# Nanobody substitutions against a Streptomyces DUF3168 protein

The target is a DUF3168 domain-containing protein from Streptomyces.

Target sequence: MPPVFPDVEAMVIDFLRDRLPNGVEFGTFVPHEYDGANPFVVVHRIGGFMNWPALDNATVEIEVWSDSREHGHDVAQLVVSELMGTRLTGQPFARVVVIAGLVYMVEDVTELSQWVSTYQISVRPERG

Starting nanobody: EVQLVESGGGLVQAGGSLRLSCVASGIAVGDHSLAWYRQPPGNERDWVATIYGGLILYADSVKGRFTVSRDNAKNTLYLQMNSLEPEDTATYYCWDQGTKIWGQGTLVTVSS

Computed backbone of the complex, before any changes:
């Protein structure tokens, strides 16, 4: 049977939700009515390449949205720390490499703060 | 051995205020992600607020009415509850994310 690889966006979201402070919100897009009060972590798969059949090497962009530059930075630093920490065990991700470190941005329309970082995240196939 | 002990619950009239305490042992409250949850009668536990370093987060239903704080010297987490409503009636729990330990809870009843 050919391998099936997991949804890396969902996998990263579930990993971070279990580890970041309660109250931090997660998704693949920011809801239209989002006001910035609680930090919102957006996970996008923006590319990648396969080492078939062993690995799916996803390029993943993570955006931390909030109404506070400082709180957004605190959450973004936790994201970096937790993802890089998986290198110590090789679980749940086979490999995590930082492609671009944290960059601060302000969204033009809402003026909400964003901290953006980019990773290569390699995942193993699912067994079924 | 990690323990969390809540206190300060009781009966209060709508519009009133109440201050809950959570005394910790076995952890330093200043180093941990700590949260308040509440379980209304017959319902699931709901997240209320989190404190982790300088990061303080609140559920929408309590913003502007509830305030979390801590006193590191007393190793204690507080929840100040103002403008209480009957919908705030619940058993309130303190929770430590790092150890996954819950307190025993303290009952808050808000009468109309």
């Amino acid at each position: 049977m050919p391998p099936v690889f997991p949804d890396v966006e969902a996998m990263v979201i579930d990993f971070l939700r279990d580890r970041l402070p309660n109250g931090v919100e997660f998704g693949t897009f920011v809801p239209h009515e989002y006001d910035g009060a609680n930090p919102f972590v957006v996970v996008h798969r923006i590319g990648g390449f396969m080492n078939w059949p062993a690995l799916d090497n996803a390029t993943v962009e993570i955006e931390v949205w909030s109404d506070s530059r400082e709180h957004g930075h605190d959450v973004a630093q936790l994201v970096v720390s937790e993802l890089m920490g998986t290198r110590l065990t090789g679980q749940p991700f086979a490999r995590v490499v930082v492609i671009a470190g944290l960059v601060y941005m302000v969204e033009d329309v809402t003026e909400l703060s964003q901290w953006v970082s980019t990773y290569q995240i390699s995942v193993r196939p699912e067994r079924g | 051995e990690v323990q969390l002990v809540e206190s300060g619950g009781g009966l209060v009239q709508a519009g009133g205020s109440l201050r809950l305490s959570c005394v910790a042992s076995g952890i330093a409250v200043g180093d941990h992600s700590l949260a308040w949850y509440r379980q209304p009668p017959g319902n699931e536990r709901d997240w209320v607020a989190t404190i982790y370093g300088g990061l303080i987060l609140y559920a929408d239903s309590v913003k502007g009415r509830f305030t979390v704080s801590r006193d590191n010297a007393k190793n204690t987490l507080y929840l100040q509850m103002n403008s209480l409503e009957p919908e705030d009636t619940a058993t309130y729990y303190c929770w430590d994310q790092g150890t996954k330990i819950w307190g025993q809870g303290t009952l808050v009843t808000v009468s109309s």

Nothing here is measured experimentally; all structures and binding effects are computational predictions.

## CDR2 and the target's loops

The first mutant is Y52N, in CDR2 (numbering is sequential along each chain), and its predicted affinity falls sharply. The binder's Tyr52 rests against target Pro21 and Leu78, whereas with Asn52 the complex cannot be placed reliably. A small polar amide is presumably a poor replacement for a ring on this nonpolar patch.

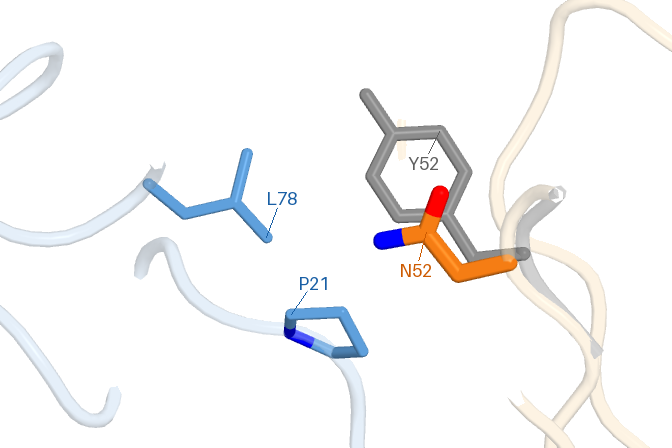
Y52N laid onto the earlier pose by target Pro21 and Leu78, with the old side chain gray, the new one orange and target residues blue. The close-ups each come from a single predicted structure, whose polar contacts are dashed; only those that persist from model to model count as bonds in the text.

The L57M mutant is predicted to bind better and becomes the incumbent, the design on which new substitutions are made. Met57 keeps leucine's contacts with target Gly23, Val24 and Pro39 and adds Asn38, perhaps because an unbranched chain fits these loops more easily. Elsewhere, binder Ser33 meets target Pro21, binder Leu55 trades target Val75 for Pro39, and binder Gln97 gains a hydrogen bond to the target's Asn22 backbone.

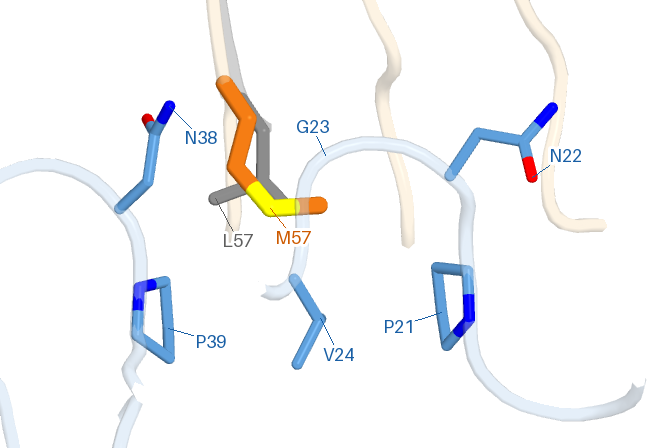
L57M with target Gly23, Val24, Asn38 and Pro39.

Against the incumbent, Y58D is predicted to make a poorer binder. Both residues hydrogen-bond to target Asn38 through their backbone, so the contacts do not explain the loss.

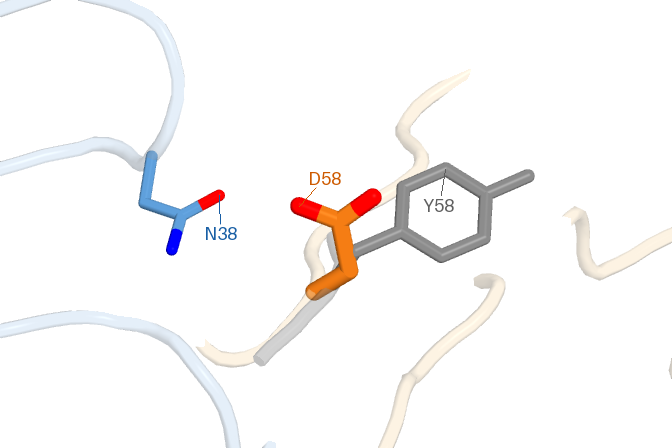
Y58D beside target Asn38.

The computed effect of L55S with M57Y is a large reduction in binding. In the incumbent, Leu55 lies against target Pro39 and His71 while Met57 spans the two loops; the mutant has no dependable pose. Lost nonpolar surface at 55, a bulky ring at 57, or both could be responsible.

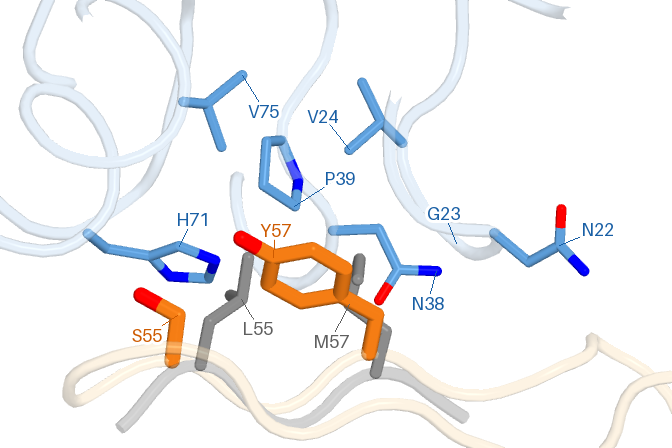
L55S and M57Y with target Gly23, Val24, Asn38, Pro39 and His71.

With L34I in CDR1 and I56L in CDR2, predicted affinity increases, and both substitutions are carried forward. Residue 34 makes no persistent target contact before or after. Leu56 only grazes target Ala37 and Asn38, where isoleucine had no lasting contact, and binder Gln97 loses its hydrogen bond to the target's Arg19 backbone. These changes hardly explain the gain, and neither substitution can be credited alone.

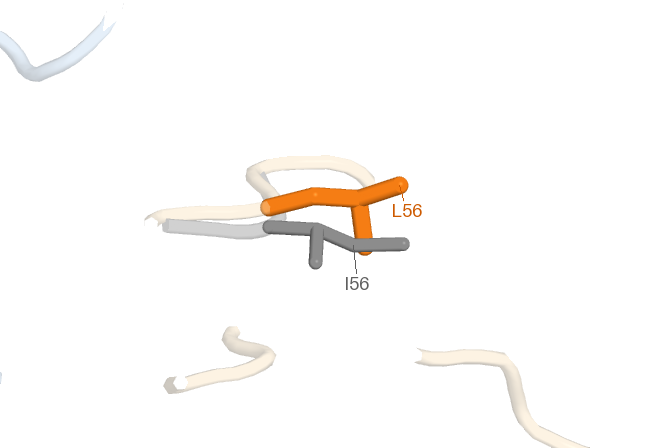
I56L, with no target residue close enough to be drawn.

The Y58L mutant is expected to bind about equally well, and the incumbent stays. The backbone hydrogen bond to target Asn38 survives, and the aromatic ring appears dispensable.

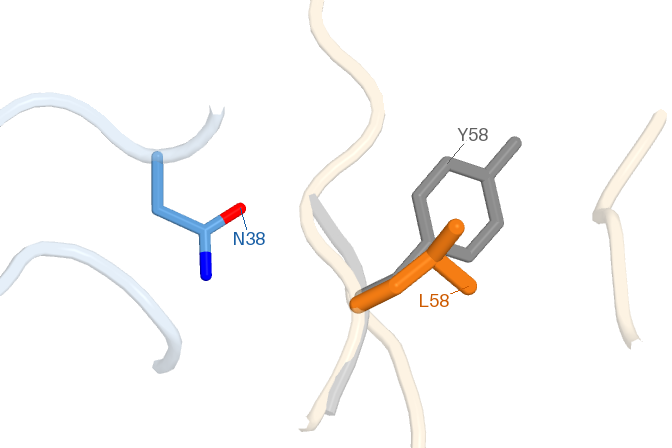
Y58L beside target Asn38.

## CDR2 around target His71 and Pro39

L55Y is predicted to leave the nanobody a poorer binder than the incumbent. Tyr55 keeps target His71, gives up Pro39 and reaches Glu70 and Asp74, hydrogen-bonding to the latter. Binder Met57 gains target His71, and binder Lys63 forms a salt bridge with target Asp35, but binder Gly54 loses its backbone hydrogen bond to His71. The new contacts apparently do not make up for the original fit.

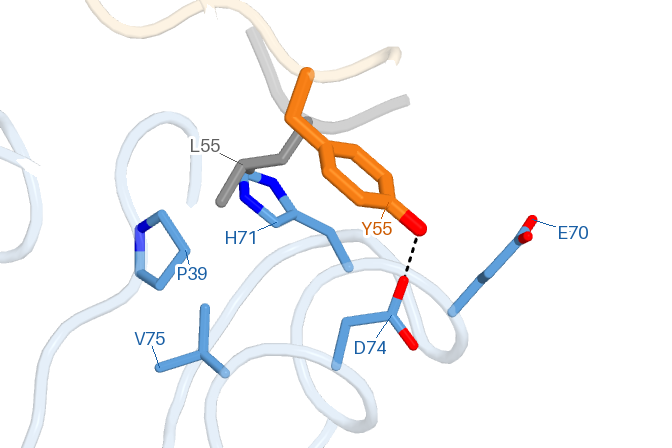
L55Y with target Pro39, Glu70, His71 and Asp74.

The modelled effect of the reversion M57L is a reduction in binding. Leucine touches the same target residues as methionine: Gly23, Val24, Asn38 and Pro39. Methionine has now been favored in both directions, which suggests a difference in how closely the two fit.

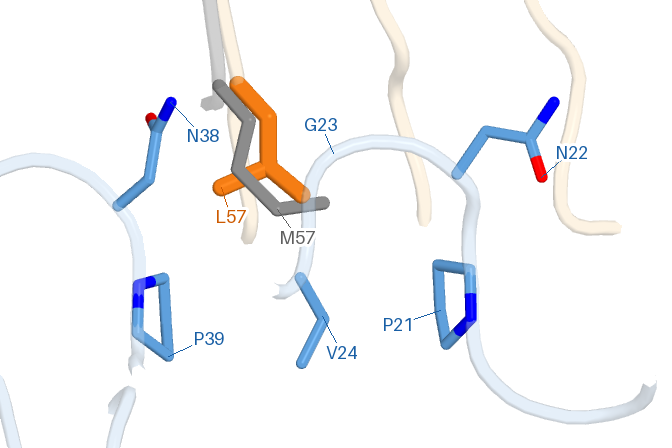
M57L with target Gly23, Val24, Asn38 and Pro39.

When G54S accompanies M57L, predicted affinity decreases steeply. Ser54 retains glycine's backbone hydrogen bond to target His71, Leu57 keeps methionine's partners, and binder Gln97 regains the target's Arg19 backbone. The loss exceeds that of M57L alone, so serine seems costly in this setting, although the contacts do not show why.

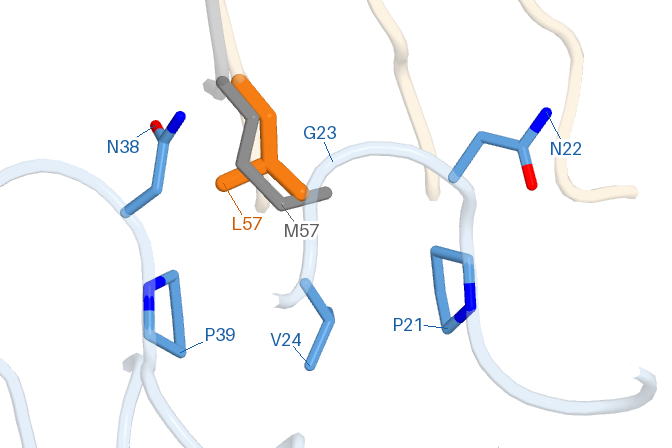
M57L in the G54S and M57L mutant, with target Gly23, Val24, Asn38 and Pro39.

The G54K mutant is predicted to bind about as well as the incumbent and is not kept. The backbone bond to target His71 persists, and lysine adds no contact, so there seems to be room for a side chain here.

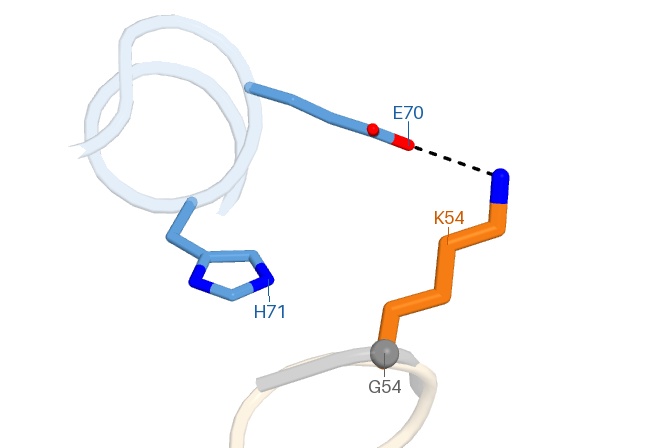
G54K beside target Glu70 and His71.

Against the incumbent, L55F is predicted to give a far poorer binder. Phe55 retains target Pro39 and His71 and adds Ser66, Gly72 and Val75, so touching more residues is no guarantee of improvement. Taken with L55Y, this suggests that a rigid aromatic ring suits the site less well than leucine does.

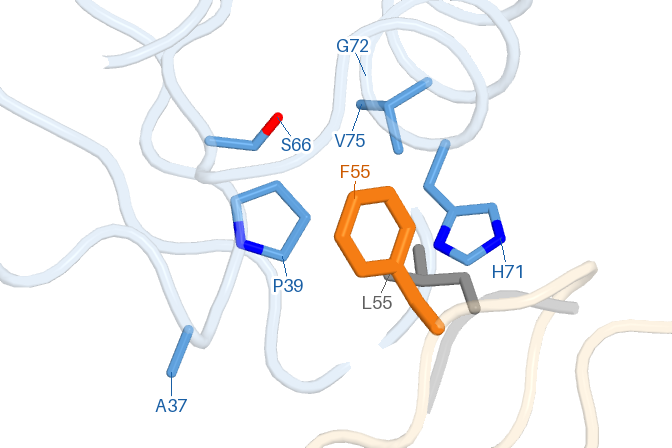
L55F among target Pro39, Ser66, His71, Gly72 and Val75.

The computed effect of M57Q is a large loss of binding. Methionine's packing against target Gly23, Val24, Asn38 and Pro39 gives way to an uncertain placement of the whole binder. Glutamine is about as long, so its polarity is the likely problem.

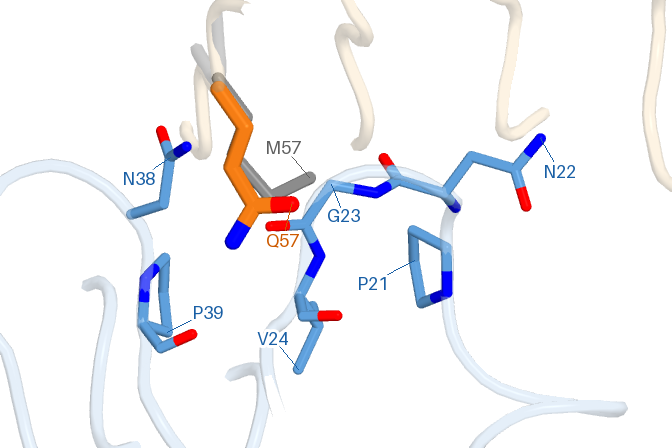
M57Q laid onto the earlier pose, with target Gly23, Val24, Asn38 and Pro39.

With G54S and Y58K together, predicted affinity increases, and this mutant becomes the incumbent. Ser54 keeps the backbone bond to target His71 and now adds a side-chain hydrogen bond to it, while Lys58 preserves the backbone bond to target Asn38. The extra bond may help, as may a positive charge against an acidic target. Neither substitution is isolated, however, and the same serine made no extra bond when paired with M57L.

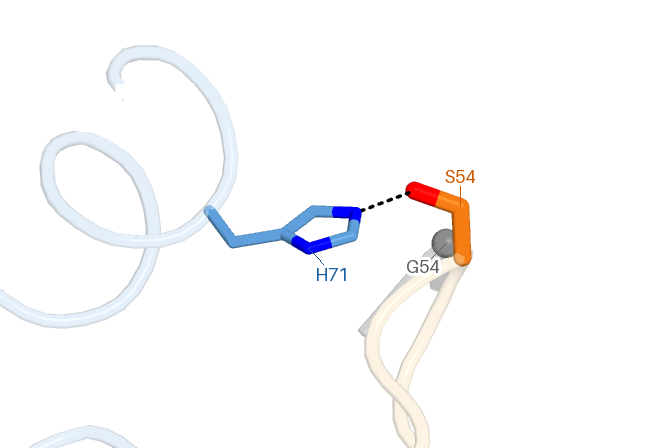
G54S in the G54S and Y58K mutant, beside target His71.

## CDR3, CDR2 and the surface around target Pro21

The mutant combining L55P with W95Y in CDR3 is expected to bind far worse. Pro55 loses leucine's contacts with target Pro39 and His71. Binder Trp95 only brushes target Asn22, but Tyr95, in a different pose, meets target Ile46 and Glu61 and hydrogen-bonds to the glutamate. Proline may distort CDR2, though the two effects cannot be separated.

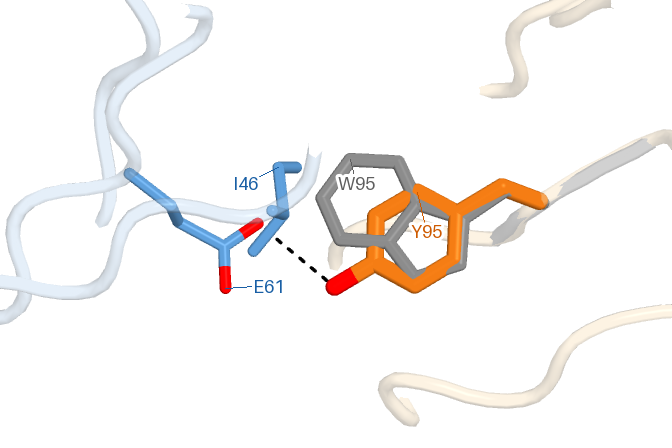
W95Y with target Ile46 and Glu61, the old binder laid onto the new pose.

Y52W is predicted to make a better binder than the incumbent and is carried forward. Trp52 keeps target Pro21 and Leu78 and extends along the helix to Asp74 and Val75. The larger ring plausibly covers this patch more fully, consistent with the poor showing of the small asparagine.

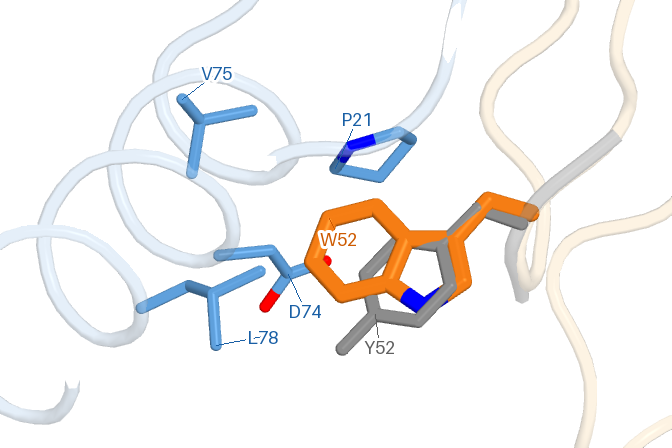
Y52W with target Pro21, Asp74, Val75 and Leu78.

The modelled effect of Q97W, in CDR3, is a reduction in binding. Gln97 hydrogen-bonds to the backbone of target Leu20 and Asn22 and lies against Pro21. Tryptophan contacts target Arg19, Leu20 and Pro21 but makes neither bond, and its packing probably fails to compensate.

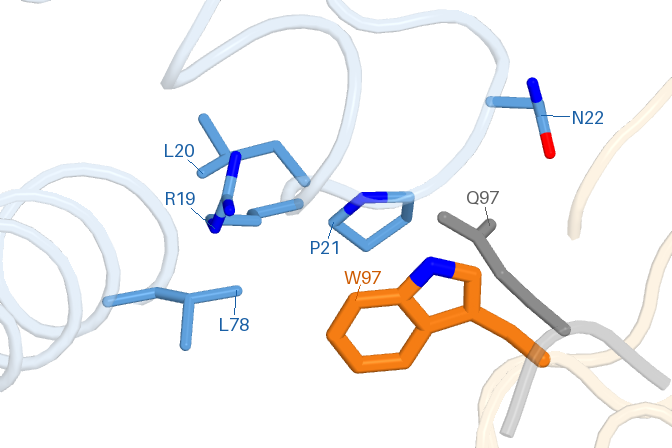
Q97W with target Arg19, Leu20, Pro21 and Asn22.

## The whole interface

The best design is the Y52W mutant, which also carries L34I, G54S, I56L, L57M and Y58K. It is predicted to bind far better than the starting nanobody, with a confidently modelled interface.

Final sequence: EVQLVESGGGLVQAGGSLRLSCVASGIAVGDHSIAWYRQPPGNERDWVATIWGSLLMKADSVKGRFTVSRDNAKNTLYLQMNSLEPEDTATYYCWDQGTKIWGQGTLVTVSS

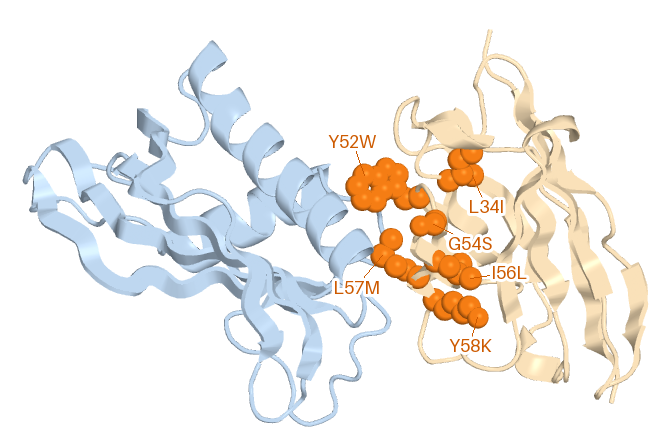
The final complex, with the target pale blue, the binder pale orange and side chains that differ from the start as orange spheres.

The predictions favor a nonpolar CDR2 core with a particular shape at each position. Binder Trp52 bridges target Pro21 and the helix from Asp74 to Leu78, binder Leu55 sits against target Pro39 and His71, and the binder's flexible Met57 spans target Gly23, Val24, Asn38 and Pro39.

Around that core they favor hydrogen bonds, from binder Gln97 to the target's loop backbone and from binder positions 54 and 58 to target His71 and Asn38, respectively. Those two positions bond through their backbones and tolerate some variation, with serine and lysine favored as a pair. Binder Tyr37, Trp47 and Thr50 gather around target Asn22, but they are never varied, so their preferences are unknown.

In the binder, the predictions argue against a small polar residue at 52, aromatic rings at 55, glutamine or leucine at 57, aspartate at 58, and trading the hydrogen bonds of Gln97 for bulk.